Target, a CGNR zinc finger domain-containing protein from Glycomyces: MANVGNTRAEILARVPLALVNTFHTRRGKTCDDLTAPGQLADWLGSAATELATPLPESALRGVTEDDLRDARELRDAVRSIIAAFVDGRVPDGESRRRLNRRAAAAPGWPQLHWDRMPVREHHSDAPPLSAALAEVAGIAVDLFASEARESITACASPECIRYFAKVDPRRKWCSLECGNRARVTRHYRKHHR

Starting nanobody (VHH): QVQLQESGGGLVQAGGSLRLSCAASGSSLRINSMGWYRQAPGKQRELVAHSFSDGGTYYADSVKGRFTISRDNAKNTVYLQMNSLKPEDTAVYYCNAYLMNIFGDEYEYWGQGTQVTVSS

Backbone model:
Amino acid sequence: MANVGNTRAEILARVPLALVNTFHTRRGKTCDDLTAPGQLADWLGSAATELATPLPESALRGVTEDDLRDARELRDAVRSIIAAFVDGRVPDGESRRRLNRRAAAAPGWPQLHWDRMPVREHHSDAPPLSAALAEVAGIAVDLFASEARESITACASPECIRYFAKVDPRRKWCSLECGNRARVTRHYRKHHR
Amino acid sequence: QVQLQESGGGLVQAGGSLRLSCAASGSSLRINSMGWYRQAPGKQRELVAHSFSDGGTYYADSVKGRFTISRDNAKNTVYLQMNSLKPEDTAVYYCNAYLMNIFGDEYEYWGQGTQVTVSS
Repeated sequence: MANVGNTRAEILARVPLALVNTFHTRRGKTCDDLTAPGQLADWLGSAATELATPLPESALRGVTEDDLRDARELRDAVRSIIAAFVDGRVPDGESRRRLNRRAAAAPGWPQLHWDRMPVREHHSDAPPLSAALAEVAGIAVDLFASEARESITACASPECIRYFAKVDPRRKWCSLECGNRARVTRHYRKHHR
Repeated sequence: QVQLQESGGGLVQAGGSLRLSCAASGSSLRINSMGWYRQAPGKQRELVAHSFSDGGTYYADSVKGRFTISRDNAKNTVYLQMNSLKPEDTAVYYCNAYLMNIFGDEYEYWGQGTQVTVSS
């Protein structure tokens, strides 16, 4: 039976691209969604559904400026690697080393908890934020080390710098908004007099 | 879950003005972009104006210079100021919104529509 639906590319790319796309450009202006600890907490809260690392509300309330710096460094390293690969260039060694250091910073492992029913738990000796960022880095390593990396595509919308996983060959844009912008821009140019 | 509530429609004489509002409720997702469409009887729904997340806007040629779209992000509300109304502007006006999560999953929503009638 052929396996249809979610692809490995979609699964592996989901979190790394969500991180990378917190940095974007609109009409030549840089926009960064990760400039304060509260913004990182919100992002991690949304990302937690895709992570094995537990991120209780108490951990999210404790996000620090150091956590923010670490998250931004990871994001910028992953983005640099994607940009090089998409442009047909070799990624710079420093970005690769920063990714690897983050992935190694907080090793984790499964644990079995059995009260009434068996439960797989994710354990790390590191603080939850460090463990979560290391997990995100590890997912990015898995993405880049696999054929899934070949699906990573730059958005075709003018001035957009977001990336997406292109598993449908007809898809040109990172979002319906960018697709709508492209459609309305074409309509304007076609009928402008 | 998410609901768009239009208001501000009604009957107005040619040359008059109306201001449409569309408020989003029921979600913590950020509204990425919003627009207004209209559908006159016997015609297809057409795009009137669109407000993009980067602040860019679009207007159909037939309304350019007369209509202005604006947003109040604190209230999750988009407005369409409609000036110098003409009988051909008579239609049901629909709010349309796109919301997106951090993963790029997209959700499209439509309002129920509000009638605008411009008498000559």

Residues are numbered sequentially along each chain, without antibody numbering. All structures and binding effects described here are computed predictions, not measurements.

The site has two main parts. The binder's CDR2 faces the target helix carrying E177, N180, R181 and V184, along with the neighbouring T25 to G28 segment. The tip of CDR3 lies against a helical patch where target A18, W43, S46 and A47 offer a largely nonpolar surface, flanked by R14 and E50. The starting nanobody is the first working design.

## Candidate 1: S53Q/M100Y

In CDR2, S53 hydrogen-bonds to target E177 through both backbone and side chain. In CDR3, M100 only grazes target R162 and S175. Binding under S53Q/M100Y is predicted to be preserved, and the working design stays.

The pose shifts. Q53 merely rests against E177, and Y100 meets target L176. Binder S33 gains a hydrogen bond to target N180, while binder E106 loses its bond to L176. Gains and losses appear to cancel.

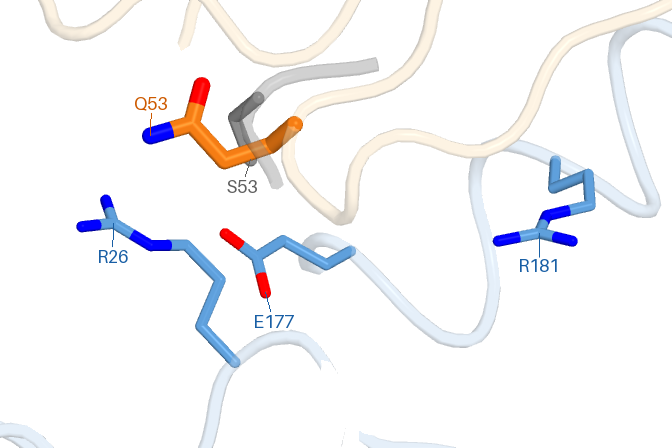
S53Q near target R26, E177 and R181, with the old side chain gray, the new one orange and target residues blue. Each close-up shows one of several predicted models, with close polar atoms joined by dashes; the text goes by what most predictions agree on, which may be fewer bonds.

## Candidate 2: D54S/D105G

D54 in CDR2 lies against target R26 and R27 and forms a salt bridge with R181. D105 in CDR3 pairs with target R14. The D54S/D105G variant shows sharply reduced predicted binding and is dropped.

No reliable pose emerges. Losing anchors on both parts of the site at once may be too much, though neither change is isolated.

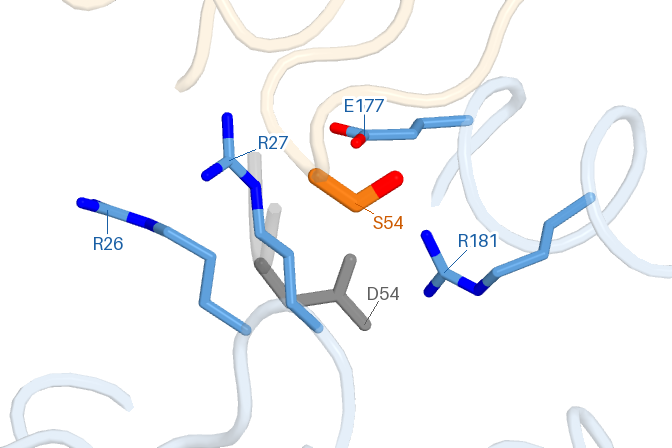
D54S with target R26, R27, E177 and R181.

## Candidate 3: D54E/I102V

This candidate lengthens the acid facing target R181 and shortens I102, which nestles against target A18, W43, S46 and A47. After D54E/I102V, the binder is expected to bind more loosely, so neither change is kept.

The placement is again uncertain. Both changes conserve chemistry, which suggests that shape matters at one or both positions.

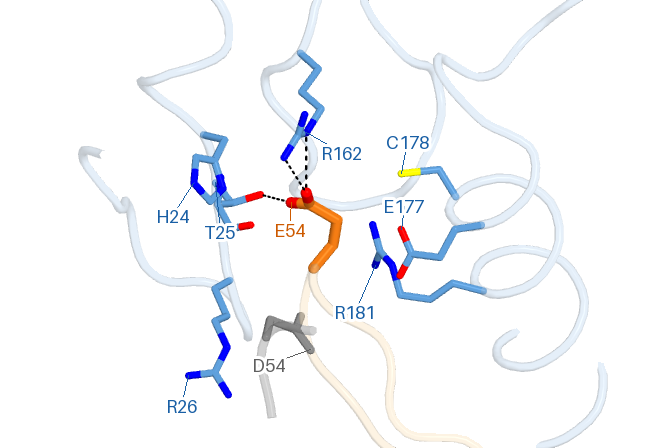
D54E among target H24, T25, R26, R162, E177, C178 and R181.

## Candidate 4: D54Q/E106S

D54 gives up the charge that pairs with target R181. The other change shrinks E106 in CDR3, which touches target S175 and L176 and hydrogen-bonds to the L176 backbone. Binding under D54Q/E106S is predicted to improve, and this becomes the working design.

Q54 packs against target C160, C178 and R181, and S106 keeps the glutamate's contacts. New backbone hydrogen bonds join binder S53 to target R27 and Q54 to target G28, while the backbone of binder G55 bonds to R181. A better-seated CDR2 may outweigh the lost salt bridge, although E106S could also contribute.

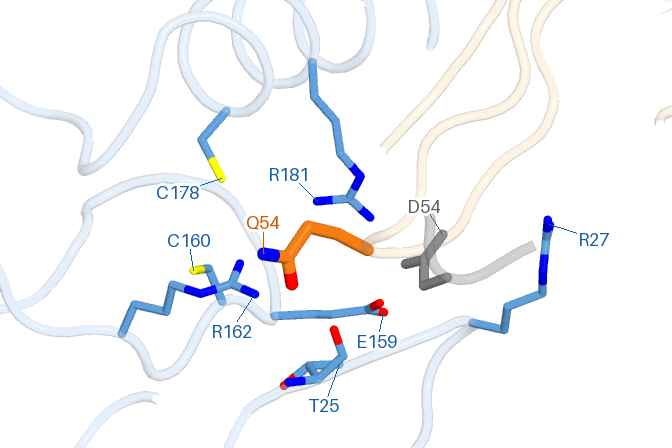
D54Q among target T25, R27, E159, C160, R162, C178 and R181.

## Candidate 5: N32D/H50V

N32 in CDR1 now only brushes target E177, and H50 in CDR2 has marginal contact with target N180. The N32D/H50V variant shows essentially unchanged predicted binding and is not adopted.

D32 sits against the like-charged E177, V50 has no lasting contact, and binder Y98 loses a hydrogen bond to N180. Both old side chains are peripheral, which may explain the indifference.

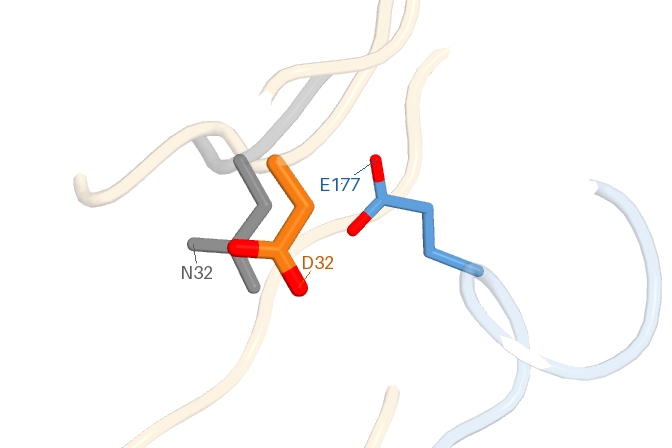
N32D beside target E177.

## Candidate 6: G56D/Y98H

G56 in CDR2 has no stable contact. Y98 in CDR3 covers target L176, E177 and N180 and hydrogen-bonds to the last. After G56D/Y98H, the binder is predicted to bind tighter, and both changes enter the working design.

D56 forms a salt bridge with R181, while H98 retains L176 and E177. Binder Q54 trades its cysteine contacts for hydrogen bonds to target T25. Pairing R181 with an acid while keeping Q54 is a plausible gain, but the two changes share the credit.

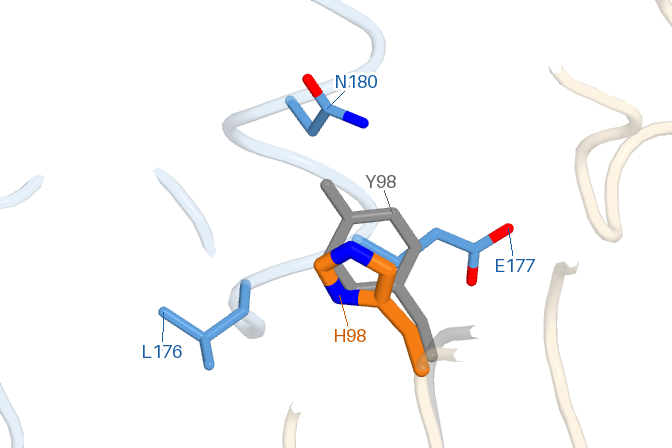
Y98H with target L176, E177 and N180.

## Candidate 7: G55E/Y107N

G55 in CDR2 just reaches target R27, and Y107 in CDR3 makes no persistent contact. Binding under G55E/Y107N is predicted to be severely impaired, and the candidate is discarded.

The complex has no dependable pose, and the sparse original contacts do not explain why. Glycine may permit a loop conformation that other residues resist.

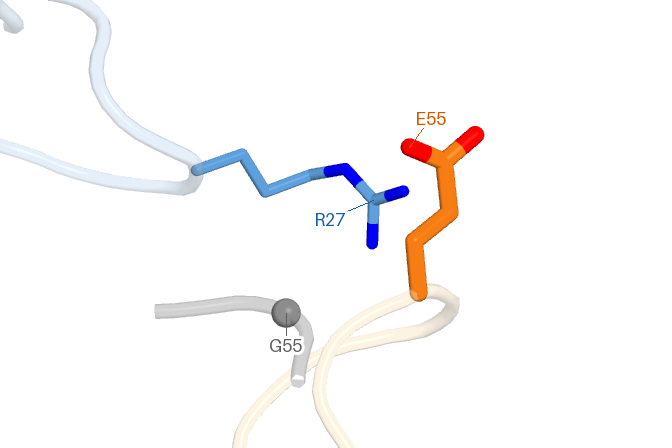
G55E near target R27, with the variant laid onto the earlier design's pose.

## Candidate 8: G55S/I102F

G55, beside target R27, takes a small side chain, and I102 takes an aromatic ring at the patch around target W43. The G55S/I102F variant shows greatly reduced predicted binding and is set aside.

There is no trustworthy pose to inspect. Serine may disturb CDR2, phenylalanine may crowd the patch, or both.

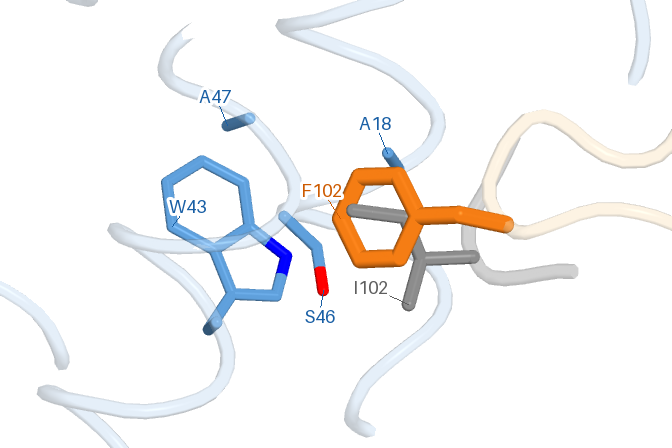
I102F with target A18, W43, S46 and A47.

## Candidate 9: G55E/E108V

Glutamate again replaces G55 next to target R27, now alongside a change at E108, a CDR3 residue with no regular target contact. After G55E/E108V, the binder is expected to bind far more loosely, and the working design stands.

The pose is unresolved. Glycine loss is common to candidates 7 through 9, making it the likeliest cause, though it is never tested alone.

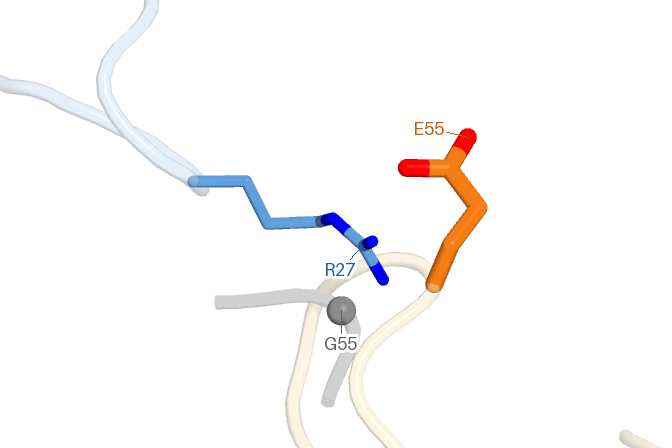
G55E beside target R27.

## Candidate 10: Q54D/D56S

Q54 hydrogen-bonds to target T25 and the R27 backbone, while D56 pairs with target R181. These changes move the acid back to position 54. Binding under Q54D/D56S is predicted to be strongly impaired, so both are rejected.

D54 recovers its salt bridge and S56 hydrogen-bonds to R181, but the T25 bonds disappear. Satisfying R181 is apparently insufficient, and it seems to matter which position supplies the charge.

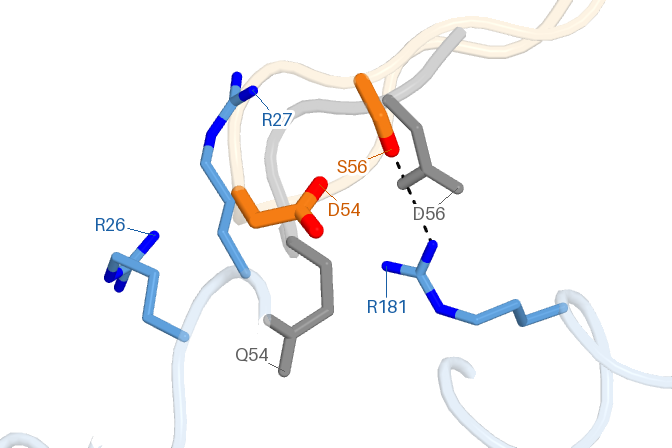
Q54D/D56S with target R26, R27 and R181, the old binder laid onto the new pose.

## Candidate 11: Q54E/I102L

Q54, bonded to target T25, becomes an acid of similar size. I102, against the target W43 patch, becomes its isomer. The Q54E/I102L variant shows reduced predicted binding and is not kept.

L102 reaches the same residues as isoleucine. E54 retains a T25 hydrogen bond but approaches target E159, and binder D56 loses packing against R181. Repulsion from E159 could favor the neutral amide, although leucine may also fit less well.

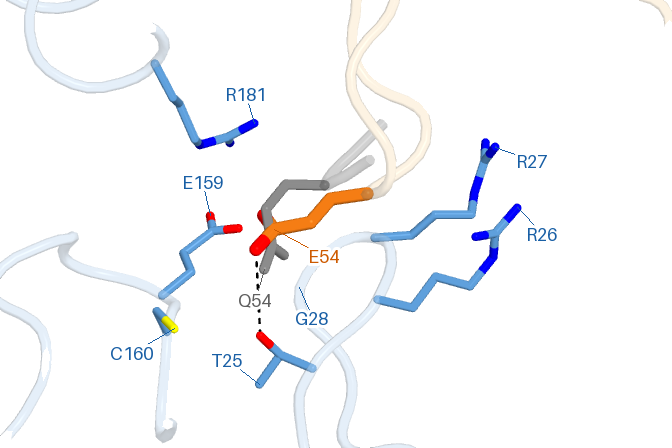
Q54E among target T25, R26, R27, G28, E159, C160 and R181.

## Candidate 12: N32D/M100S

In the working design, N32 rests against target E177 and M100 against target R162. After N32D/M100S, the binder is predicted to bind tighter, and both changes carry forward.

S100 makes no sustained contact, D32 lies near the like-charged E177, and binder H98 gains contact with target N180. These contacts do not readily explain the gain. Removing methionine's bulk might let CDR3 settle.

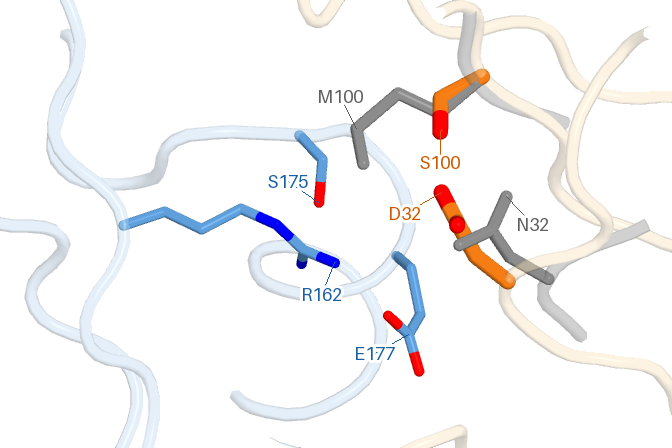
N32D/M100S with target R162, S175 and E177.

## Candidate 13: D32H/S53G

D32 abuts target E177. S53 hydrogen-bonds to that same glutamate and to the target R27 backbone. Binding under D32H/S53G is predicted to be impaired, and the working design is retained.

H32 removes the like-charge pairing. G53 makes backbone bonds to target R26 and E177, but has no hydroxyl to offer. That loss may contribute, although candidate 1 tolerates glutamine here in a shifted pose.

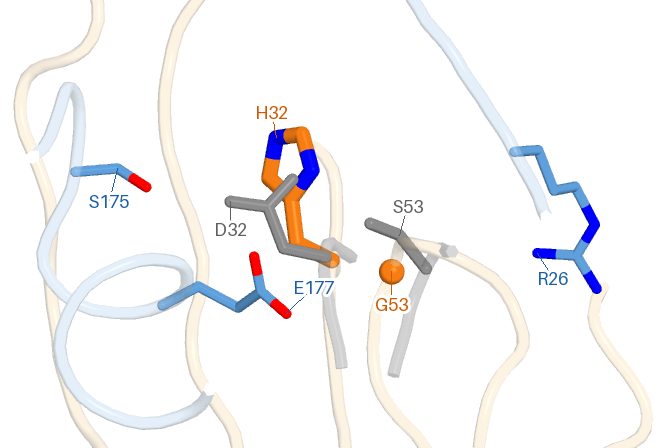
D32H/S53G with target R26, S175 and E177.

## Candidate 14: D105S/Y107I

D105 holds the salt bridge to target R14, while Y107 now skims target L176. The D105S/Y107I variant shows much weaker predicted binding and is dropped.

Neither new residue holds a contact, and binder H98, F103 and S106 each lose one. Together with candidate 2, this suggests that the R14 bridge steadies CDR3. Y107 may also support the loop, since candidate 7 replaces it too.

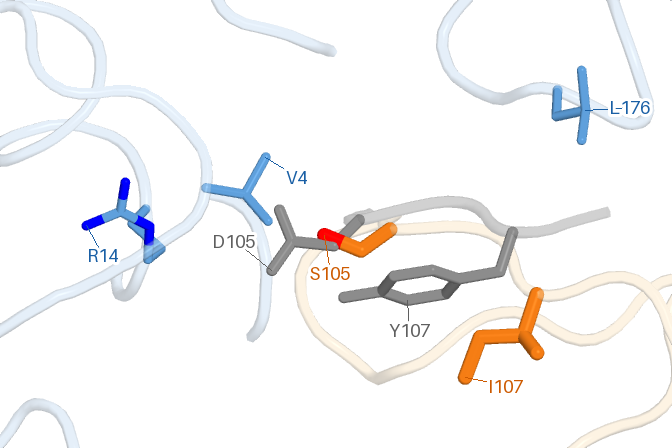
D105S/Y107I with target V4, R14 and L176.

## Candidate 15: H50V

H50, still at the fringe of target N180, is changed alone. After H50V, the binder is expected to bind tighter, and valine joins the working design.

V50 is equally marginal, and binder Q54 loses its bond to the target T25 backbone, so the contacts offer no explanation. Valine may suit the strand beneath CDR2. Given the neutral candidate 5, any benefit may depend on the surrounding sequence.

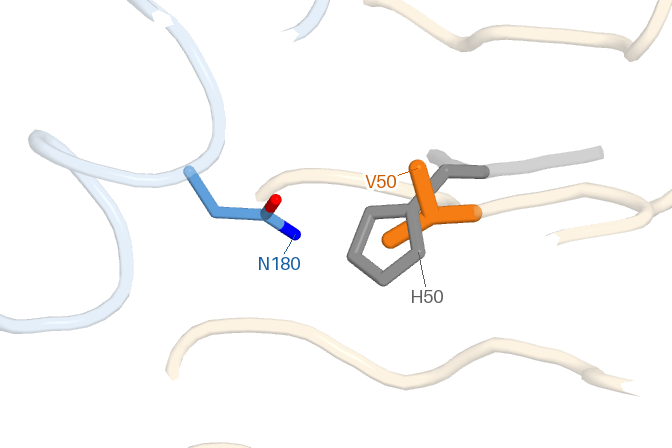
H50V near target N180.

## Candidate 16: F103V

F103, at the CDR3 tip, spans target R14, A18, A47 and E50. Binding under F103V is predicted to be impaired, so phenylalanine stays.

V103 reaches only R14 and E50, and neighbouring binder I102 also loses target A18 and A47. The ring likely both covers the alanines and holds I102 in place.

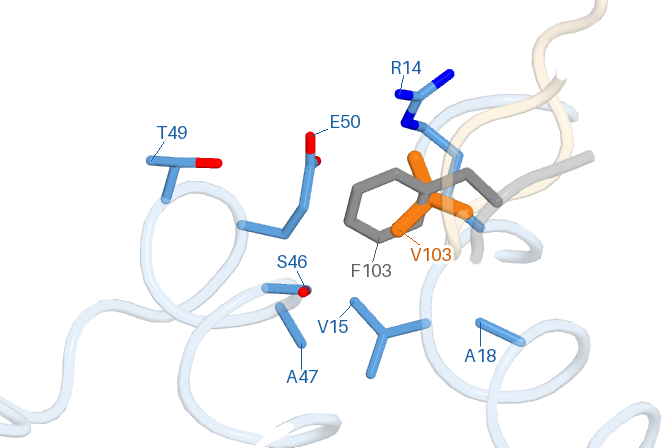
F103V among target R14, V15, A18, S46, A47, T49 and E50.

## The resulting design

The best design is candidate 15, carrying N32D/H50V/D54Q/G56D/Y98H/M100S/E106S. It has a confidently modelled interface and is predicted to bind far better than the start.

Final sequence: QVQLQESGGGLVQAGGSLRLSCAASGSSLRIDSMGWYRQAPGKQRELVAVSFSQGDTYYADSVKGRFTISRDNAKNTVYLQMNSLKPEDTAVYYCNAHLSNIFGDSYEYWGQGTQVTVSS

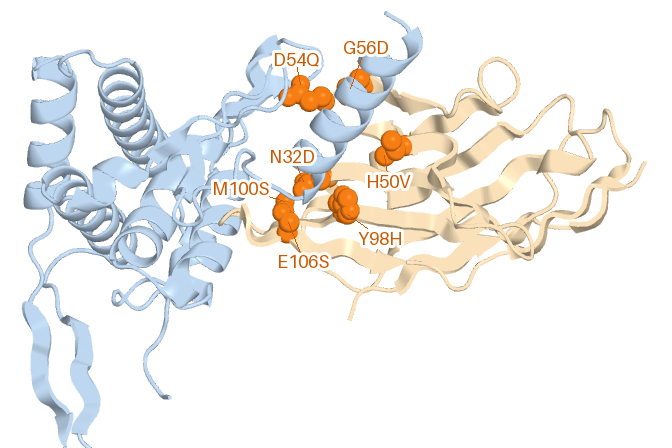
The whole final complex, with the target pale blue, the binder pale orange and side chains that differ from the start as orange spheres.

## What this target wants

In CDR2, the predictions favor a neutral amide at 54 to bond with target T25, glycine at 55, and an acid at 56 for target R181. Binder S53 supplies hydrogen bonds to target E177, while aromatic F52 and Y58 cover the helix around target V184.

In CDR3, they favor isoleucine at 102 and an aromatic ring at 103 against the target's A18 and A47 patch, with an acid at 105 for target R14. Binder H98 covers target L176, E177 and N180, and serine suffices at 106 to bond with the L176 backbone. Valine at 50 and the D32/S100 pair are favored for less clear reasons.

The predictions argue against replacing G55, returning an acid to 54, reshaping I102, shrinking F103, or removing D105 or Y107. Of these cautions, only the one for F103 rests on an isolated change.